# Antibody Fv variants against a Comamonas transposase

The target was a transposase from Comamonas, possibly a single domain of it. Its binding site combined helical surfaces with neighboring loops.

Target sequence: MTDESPIHTVHKRVCQSFLRHWKAHNNAYPKLIKMPPEELRQFNIVNSFGKPNELWGVPIEIDASTTGVMIAVDGTEMPLVEGY

Starting antibody Fv: VH: QVQLVQSGAEVKKPGASVKVSCKASGYTFTDYHINWMRQAPGQGLEWMGWINPREVYTTYADKFQGRVTFTLDTSISTAYMELSRLRSDDTAVYYCARNSVDVRQVPEDDTIWGQGTLVTVSS VL: DVVMTQSPLSLPVTLGQPASISCRSSQSDEDGLGLLFTHWYLQKPGQSPQLLIYLLSNRDSGVPDRFSGSGSGTDFTLKISRVEAEDVGVYYCMQSLDVTRTFGQGTKLEIK

Modelled complex:
């Protein structure tokens, strides 16, 4: 069983979800990302590409009731999961 | 206007330490990482690590682990890089840079480098 | 450690002609992240480095459209469609995978 750092796992999930959105939406950027508070804290620690609580101009909001979602450019929800 | 201004040139003996400052202005200091790079004369760029000013979290490149320390004074929006046990091959220009690629939200320059600080290590 | 390998290391070019600089990452790109997090910098003589291309193919503000970036797998390319005198300097690719950054060795572009 392979262990991964929680900090790197959150970062990987966000980045790979971004790639899926790019592929599905003709390289458009998503509208919004939502995360549980602890995951956003982890992401903000290692995200070296922008201001906290965002990635490439896409805001990241706290939502304690989610397991992580990306709101696509067309308004549909995409889960923040690994895999591309 | 976003700006990073570094401290002046230094001449050091082998075995000494040097501390380079990087004063930020024109933006919220705690919103962006500060990266440190160096460039030996006639050589390419070498990444030394970064510091997250909000979390006071550091990452050092393996080559510098144990010899470099990044610190902050957020009250004056200043980052510091200290390199210890200097050797002659530490002679280089040292740069700080603000690390951001937020092109969609910020029309200004997202990557600002300091002017560089020459550190010369000689007997 | 990730290694970024540039070629050529020296690139003499005639004014007005195209130029192309290659960069290869030692890290496997099964996830596609290396393709995304590849950037290009130019260091003009006597200046600090400046960003040209970020996230593979996006030009930074004020960068002329004669500069373009592309890539596939672990191979990345910076192209200049028509070299001008102001393009002289050293070009670096950089990959910012994970929490670390790695620069290529640099390609010195000169007018011959």
């Amino acid at each position: 069983m392979t262990d991964e750092s929680p900090i790197h796992t959150v970062h990987k999930r966000v980045c790979q979800s971004f790639l899926r959105h790019w592929k599905a939406h003709n390289n458009a950027y998503p509208k919004l990302i939502k995360m549980p508070p602890e995951e956003l804290r982890q992401f903000n620690i290692v995200n070296s590409f922008g201001k906290p609580n965002e990635l490439w101009g896409v805001p990241i909001e706290i939502d304690a009731s989610t397991t992580g979602v990306m709101i696509a450019v067309d308004g549909t929800e995409m889960p923040l999961v690994e895999g591309y | 206007q976003v700006q990073l201004v570094q401290s002046g040139a230094e001449v050091k003996k082998p075995g000494a330490s040097v501390k380079v400052s990087c004063k930020a202005s024109g933006y919220t200091f705690t919103d962006y990482h500060i990266n440190w790079m160096r460039q030996a004369p006639g050589q390419g760029l070498e990444w030394m690590g970064w510091i997250n000013p909000r979390e006071v979290y550091t990452t050092y490149a393996d080559k510098f682990q144990g010899r470099v320390t990044f610190t902050l004074d957020t009250s004056i929006s200043t980052a510091y890089m200290e390199l210890s046990r200097l050797r002659s091959d530490d002679t280089a220009v040292y740069y700080c840079a603000r690390n951001s690629v937020d092109v969609r939200q910020v029309p200004e320059d997202d990557t600002i480098w300091g002017q560089g600080t020459l550190v010369t290590v000689s007997s | 450690d990730v290694v970024m390998t540039q070629s050529p290391l020296s690139l003499p070019v005639t004014l007005g002609q195209p130029a192309s600089i290659s960069c290869r990452s030692s890290q496997s790109d099964e996830d596609g992240l290396g393709l995304l997090f590849t950037h290009w910098y130019l260091q003009k003589p006597g200046q600090s480095p400046q960003l040209l291309i970020y996230l593979l193919s996006n030009r930074d503000s004020g960068v002329p459209d004669r500069f373009s970036g592309s890539g596939s797998g672990t191979d990345f390319t910076l192209k200049i469609s028509r070299v001008e005198a102001e393009d002289v300097g050293v070009y670096y690719c950089m990959q910012s995978l994970d929490v670390t950054r790695t620069f290529g060795q640099g390609t010195k572009l000169e007018i011959k």

Binder residues carry H: or L: for the heavy or light chain, and target residues have no prefix. Numbering is sequential along each chain. At the start, the heavy chain mainly covered the stretch from N44 to P52, while the light chain met the helix around C15 and the aromatic loop residues F49 and W56.

All structures and binding outcomes here were computed, not measured. Each candidate was made from, and compared with, the best design at that point, called the parent sequence.

## 1. H:V101I

H:V101 in CDR-H3 rested against F49. The calculation disfavored isoleucine here. No reliable pose emerged, so crowding by the extra carbon was only a possible explanation.

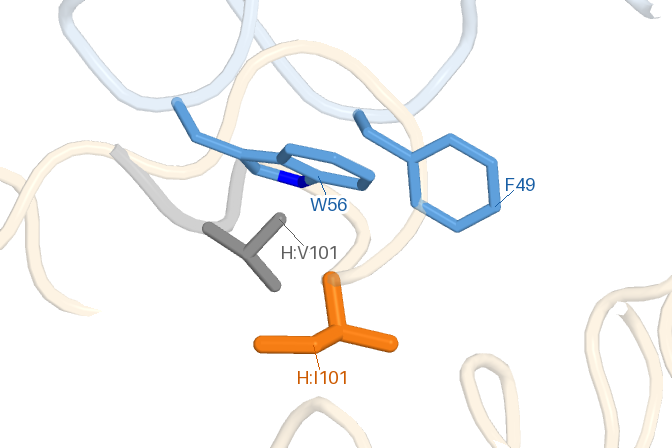
H:V101I overlaid on the parent pose near F49 and W56, with the old side chain gray, the new one orange and target residues blue. Only one of the repeated predictions is pictured each time, with dashes for its possible hydrogen bonds; some don't hold up in repeat predictions, and the text doesn't count them.

## 2. H:D102F

H:D102 in CDR-H3 only grazed W56 and G57. Phenylalanine left the ranking about level and was not kept. The complex could not be modelled with confidence, leaving the ring's contacts unknown.

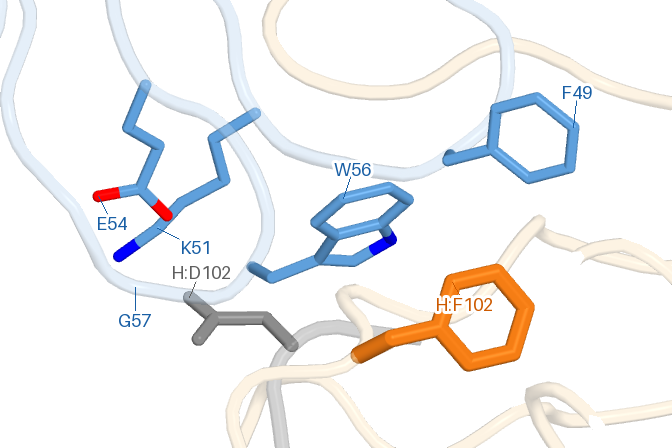
H:D102F overlaid on the parent pose, with F49, K51, E54, W56 and G57.

## 3. L:F37N

L:F37 in CDR-L1 lay against C15, F49 and W56. Asparagine was disfavored. Its pose was uncertain, but a small polar amide plausibly suited these nonpolar neighbors poorly.

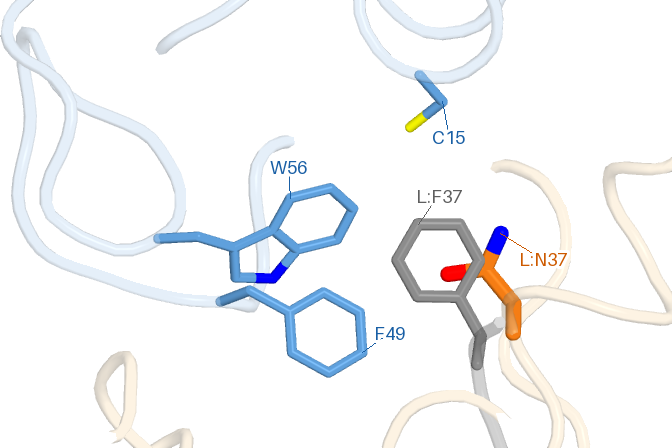
L:F37N with C15, F49 and W56.

## 4. L:L55I

L:L55 in CDR-L2 contacted W56. The calculation was indifferent to isoleucine, and the parent sequence stood. The new residue still met W56, and a backbone hydrogen bond appeared between L:D31 and Q16. Either isomer seemed able to cover the indole ring.

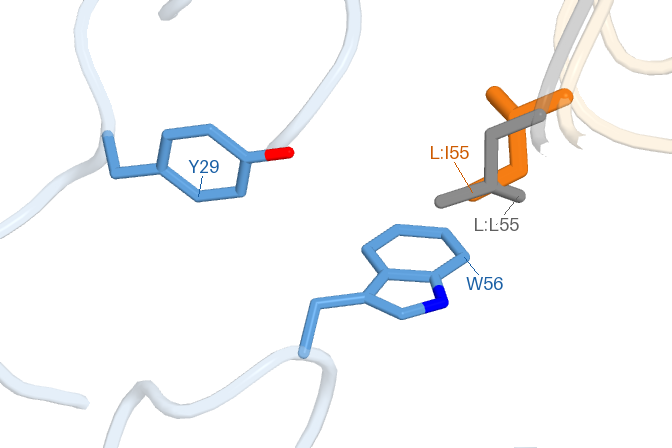
L:L55I beside Y29 and W56.

## 5. H:R104M + L:S96Y

H:R104 in CDR-H3 leaned on Y29, and L:S96 in CDR-L3 brushed F49. Together the substitutions made little difference, and neither was retained. Methionine met G57 and tyrosine settled against F49, while L:F37 lost that residue. One aromatic contact may simply have replaced another.

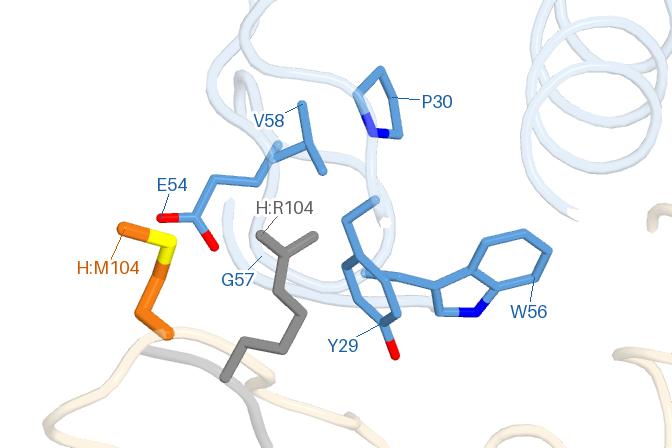
H:R104M with Y29, P30, E54, W56, G57 and V58.

## 6. H:P107E + L:F37L

H:P107 in CDR-H3 had no consistent target contact, whereas L:F37 touched C15, F49 and W56. The pair was favored by the calculation, and this candidate became the parent sequence.

Glutamate just reached K51, and leucine kept only the W56 contact. Elsewhere in CDR-H3, H:N99 met F49, H:D102 met G57, and H:V103 formed a backbone-to-backbone hydrogen bond with W56. Removing proline, placing an acid near lysine or shrinking the light-chain residue might each have helped the loop settle. Neither substitution was tested alone, so neither could take the credit.

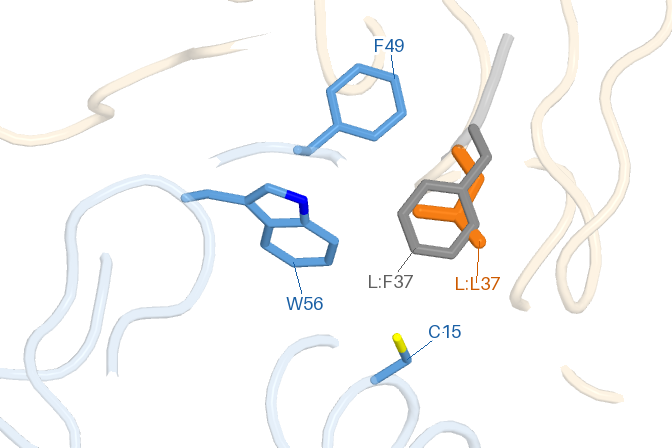
L:F37L with C15, F49 and W56.

## 7. H:D102L

In the new parent sequence, H:D102 sat against G57. Leucine was disfavored. It only skimmed F49 and W56, and the hydrogen bond from H:V103 to W56 disappeared, along with contacts from H:V101 to W56 and H:N99 to F49. H:N99 and H:R104 returned to their starting partners, S48 and Y29.

Aspartate may have supported the new loop arrangement. That would fit the neutral result for phenylalanine, which was tested before the arrangement appeared.

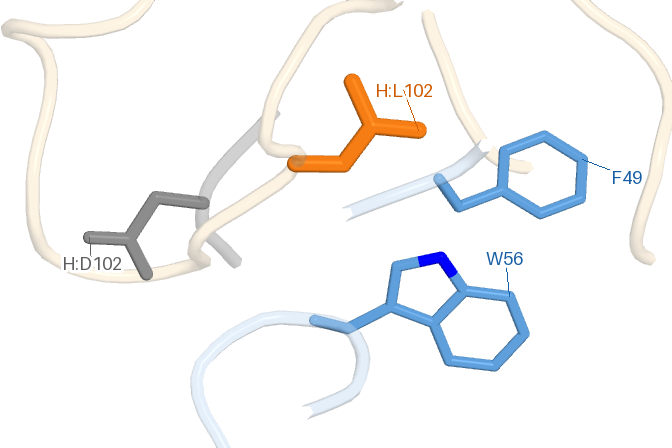
H:D102L near F49 and W56, with the parent binder overlaid on the new pose.

## 8. L:D98Q

L:D98 in CDR-L3 made only glancing contact with the target histidines H8 and H11. The calculation strongly disfavored glutamine. It gave no trustworthy pose, and such light original contacts did not explain so large a drop.

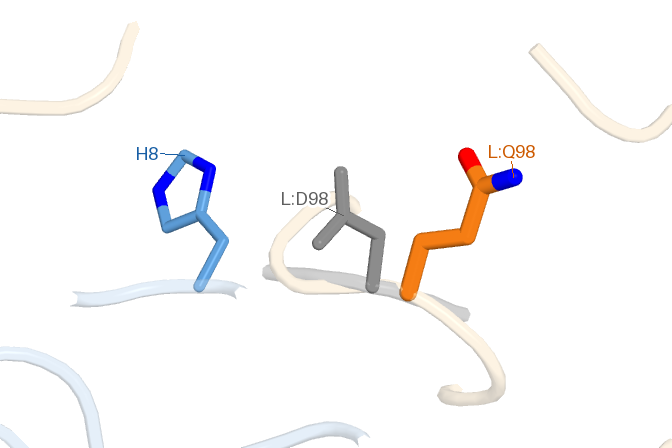
L:D98Q near target residue H8.

## 9. H:V103Y

H:V103 in CDR-H3 touched Y29 and W56 and shared a backbone hydrogen bond with the latter. Tyrosine was favored and carried forward.

It preserved that bond while spanning Y29, G57 and V58, so the larger ring probably covered this loop surface more fully. H:V101 gained a backbone hydrogen bond with F49, L:L55 replaced L:L56 against W22, and L:D29 lost its hydrogen bond to Y84.

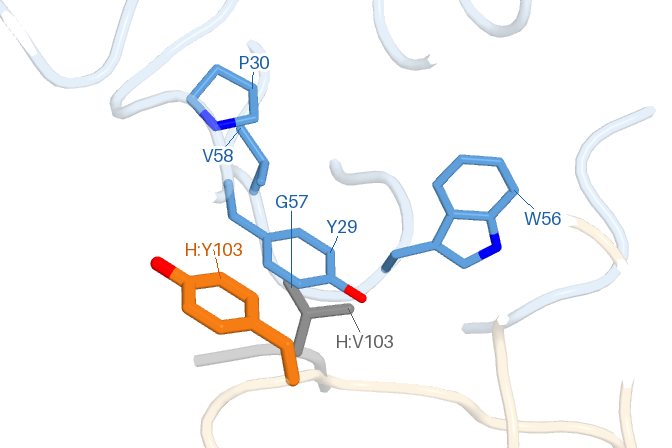
H:V103Y with Y29, P30, W56, G57 and V58.

## 10. L:D98G

L:D98 now lightly brushed target H11. Glycine was heavily disfavored. It made no lasting contact, and although H:R104 gained Y29, H:V101 lost its F49 hydrogen bond and W56 contact, and H:D102 left G57. With both glutamine and glycine faring badly, the aspartate's charge or a role in shaping CDR-L3 may have mattered.

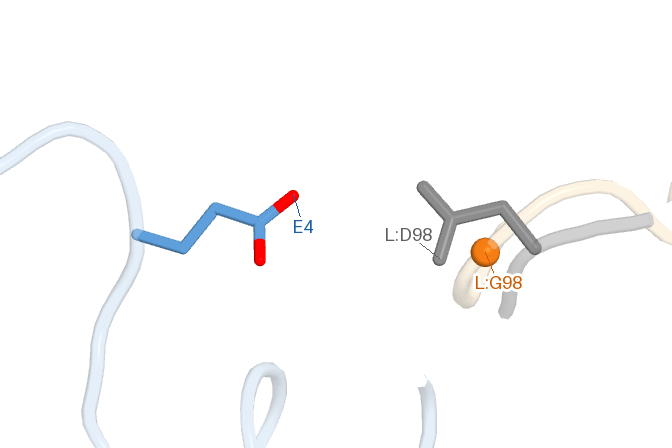
L:D98G with target residue E4.

## 11. L:Y54R

The framework residue L:Y54 lay just within reach of Y29. Arginine was disfavored by a wide margin. It found no stable target partner, H:Y103 lost its W56 hydrogen bond and V58 contact, and H:D102 lost G57, though H:N52 gained packing against I45. The framework tyrosine may have braced CDR-H3 in a way that a flexible, charged side chain could not.

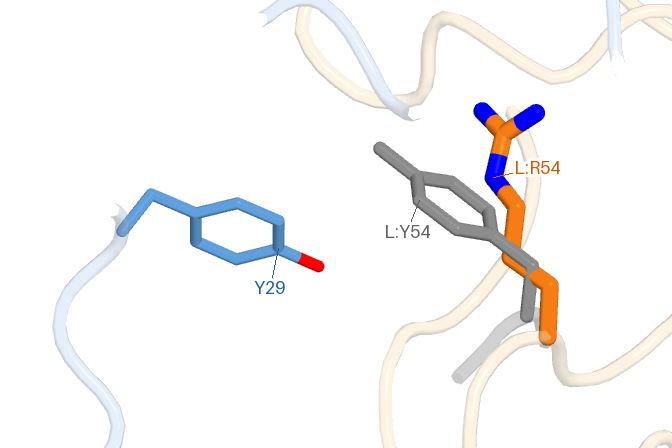
L:Y54R beside Y29.

## 12. L:R101Y

L:R101 in CDR-L3 hydrogen-bonded to S48 and lay against F49. The calculation favored tyrosine, which entered the parent sequence. Both interactions persisted, and L:V99 gained contact with target H11. A rigid, neutral ring likely suited the surroundings of F49 better than arginine did.

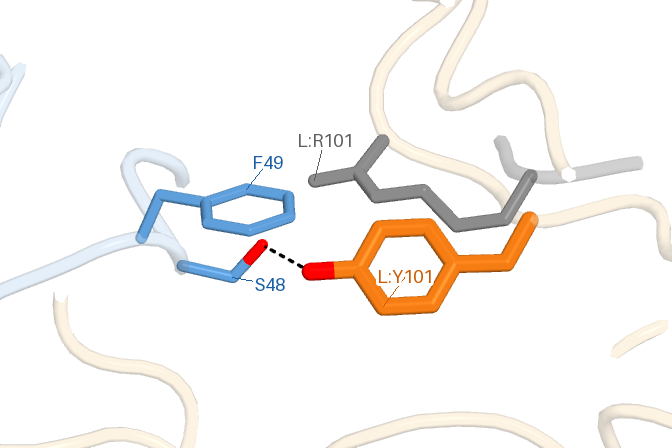
L:R101Y with S48 and F49.

## 13. H:N52V

H:N52 in CDR-H2 hydrogen-bonded to the backbone of N44 and I45. Valine was strongly disfavored. No dependable pose was obtained, but its side chain's inability to form those bonds near the helix end was a likely cause.

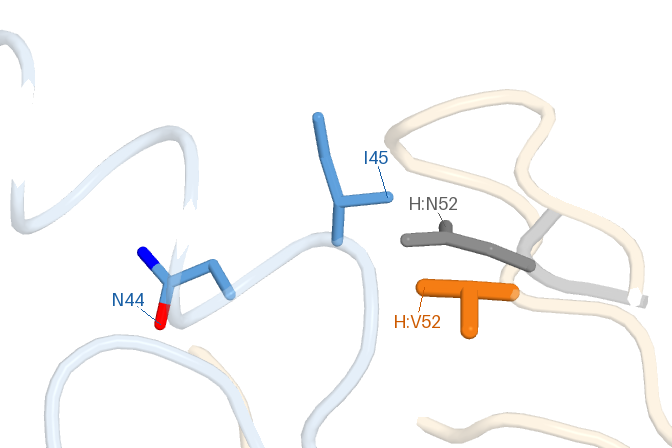
H:N52V overlaid on the parent pose beside N44 and I45.

## 14. H:N99D

H:N99 in CDR-H3 rested on F49. The calculation sharply disfavored aspartate. The F49 contact survived, but H:V101 lost W56, H:D102 lost G57, and H:Y103 lost its hydrogen bond to W56. Since the two side chains are nearly the same shape, the added negative charge probably unsettled the loop.

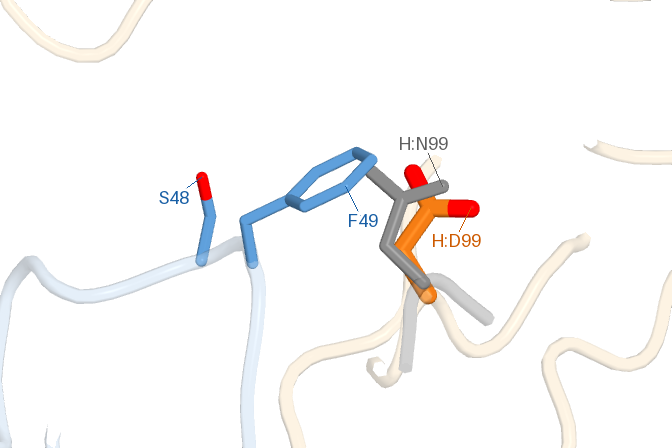
H:N99D near S48 and F49.

## 15. H:W50G

H:W50 in CDR-H2 covered V46 and S48. Glycine was disfavored by the calculation. It made no regular target contact, and the links from H:D31 to P52, H:Y32 to G50 and H:N52 to N44 also went, while L:Y101 gained a hydrogen bond to the S48 backbone. Removing the indole presumably left a gap and loosened the nearby interface.

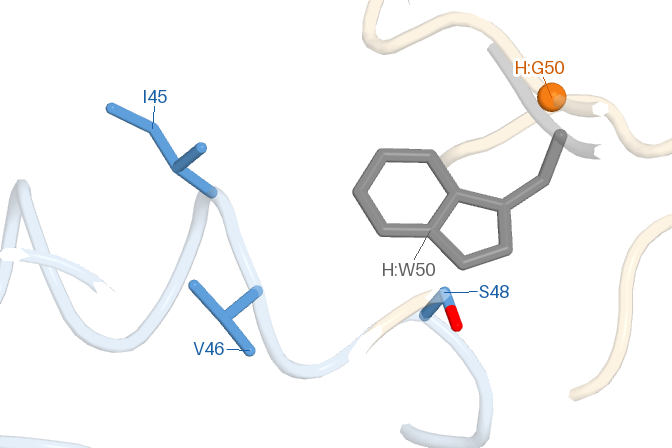
H:W50G with I45, V46 and S48.

## 16. L:Y101F

L:Y101 hydrogen-bonded to S48 and contacted F49. Phenylalanine was neither favored nor disfavored, so tyrosine stayed. The new ring touched both residues, H:H33 and H:W50 gained hydrogen bonds to S48, and L:L36 lost target L19. This suggested that the ring mattered more than the hydroxyl, whose role other residues could take over.

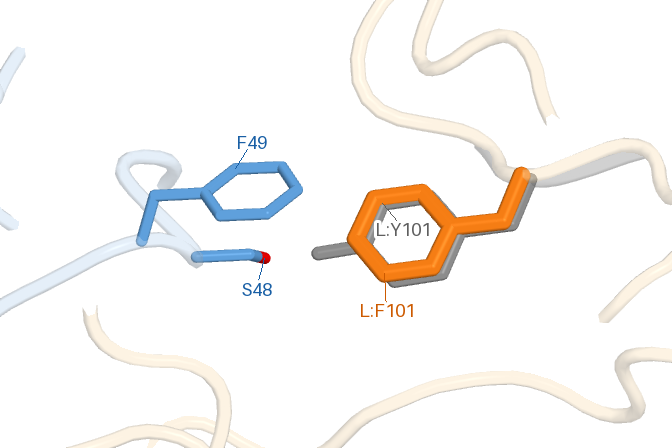
L:Y101F with S48 and F49.

## The resulting design

The best design carried H:V103Y + H:P107E + L:F37L + L:R101Y. The calculation strongly favored it over the start, and its interface was predicted with confidence.

Final sequence: VH: QVQLVQSGAEVKKPGASVKVSCKASGYTFTDYHINWMRQAPGQGLEWMGWINPREVYTTYADKFQGRVTFTLDTSISTAYMELSRLRSDDTAVYYCARNSVDYRQVEEDDTIWGQGTLVTVSS VL: DVVMTQSPLSLPVTLGQPASISCRSSQSDEDGLGLLLTHWYLQKPGQSPQLLIYLLSNRDSGVPDRFSGSGSGTDFTLKISRVEAEDVGVYYCMQSLDVTYTFGQGTKLEIK

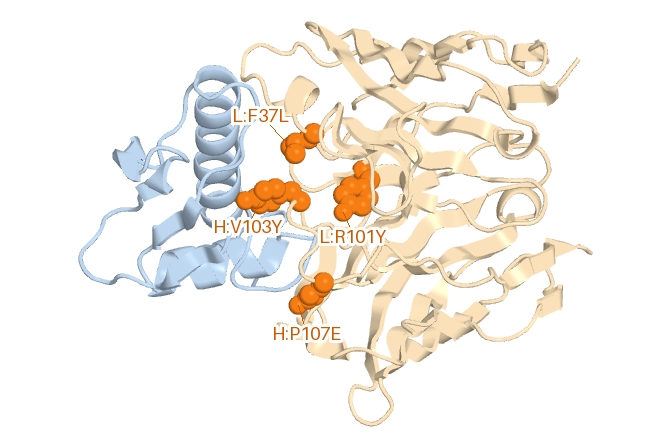
The final complex, with the target pale blue, the binder pale orange and side chains differing from the start as orange spheres.

## What this target wants from a binder

The predictions favored nonpolar cover for F49 and W56. An aromatic residue at L:101 and neutral asparagine at H:99 served F49, aliphatic residues at L:37 and L:55 served W56, and valine at H:101 spanned both. They also favored tyrosine at H:103, lying across Y29, G57 and V58 with its backbone bonded to W56. Several disfavored candidates lost that bond. H:E107 formed a salt bridge with K51 in the final model, although its contribution was never separated from that of L:F37L.

Along N44 to S48, the predictions preferred a hydrogen-bonding amide at H:52 and the bulk of tryptophan at H:50. They also favored keeping L:D98 and L:Y54 despite their slight contacts, and aspartate over leucine at H:102 despite the like charge of nearby E54.

The changes to avoid, by these predictions, were an acid at H:99, a small polar residue at L:37, isoleucine at H:101, and loss of the amide at H:52 or the ring at H:50. Sparse contact with the target did not mean that a position was free to vary.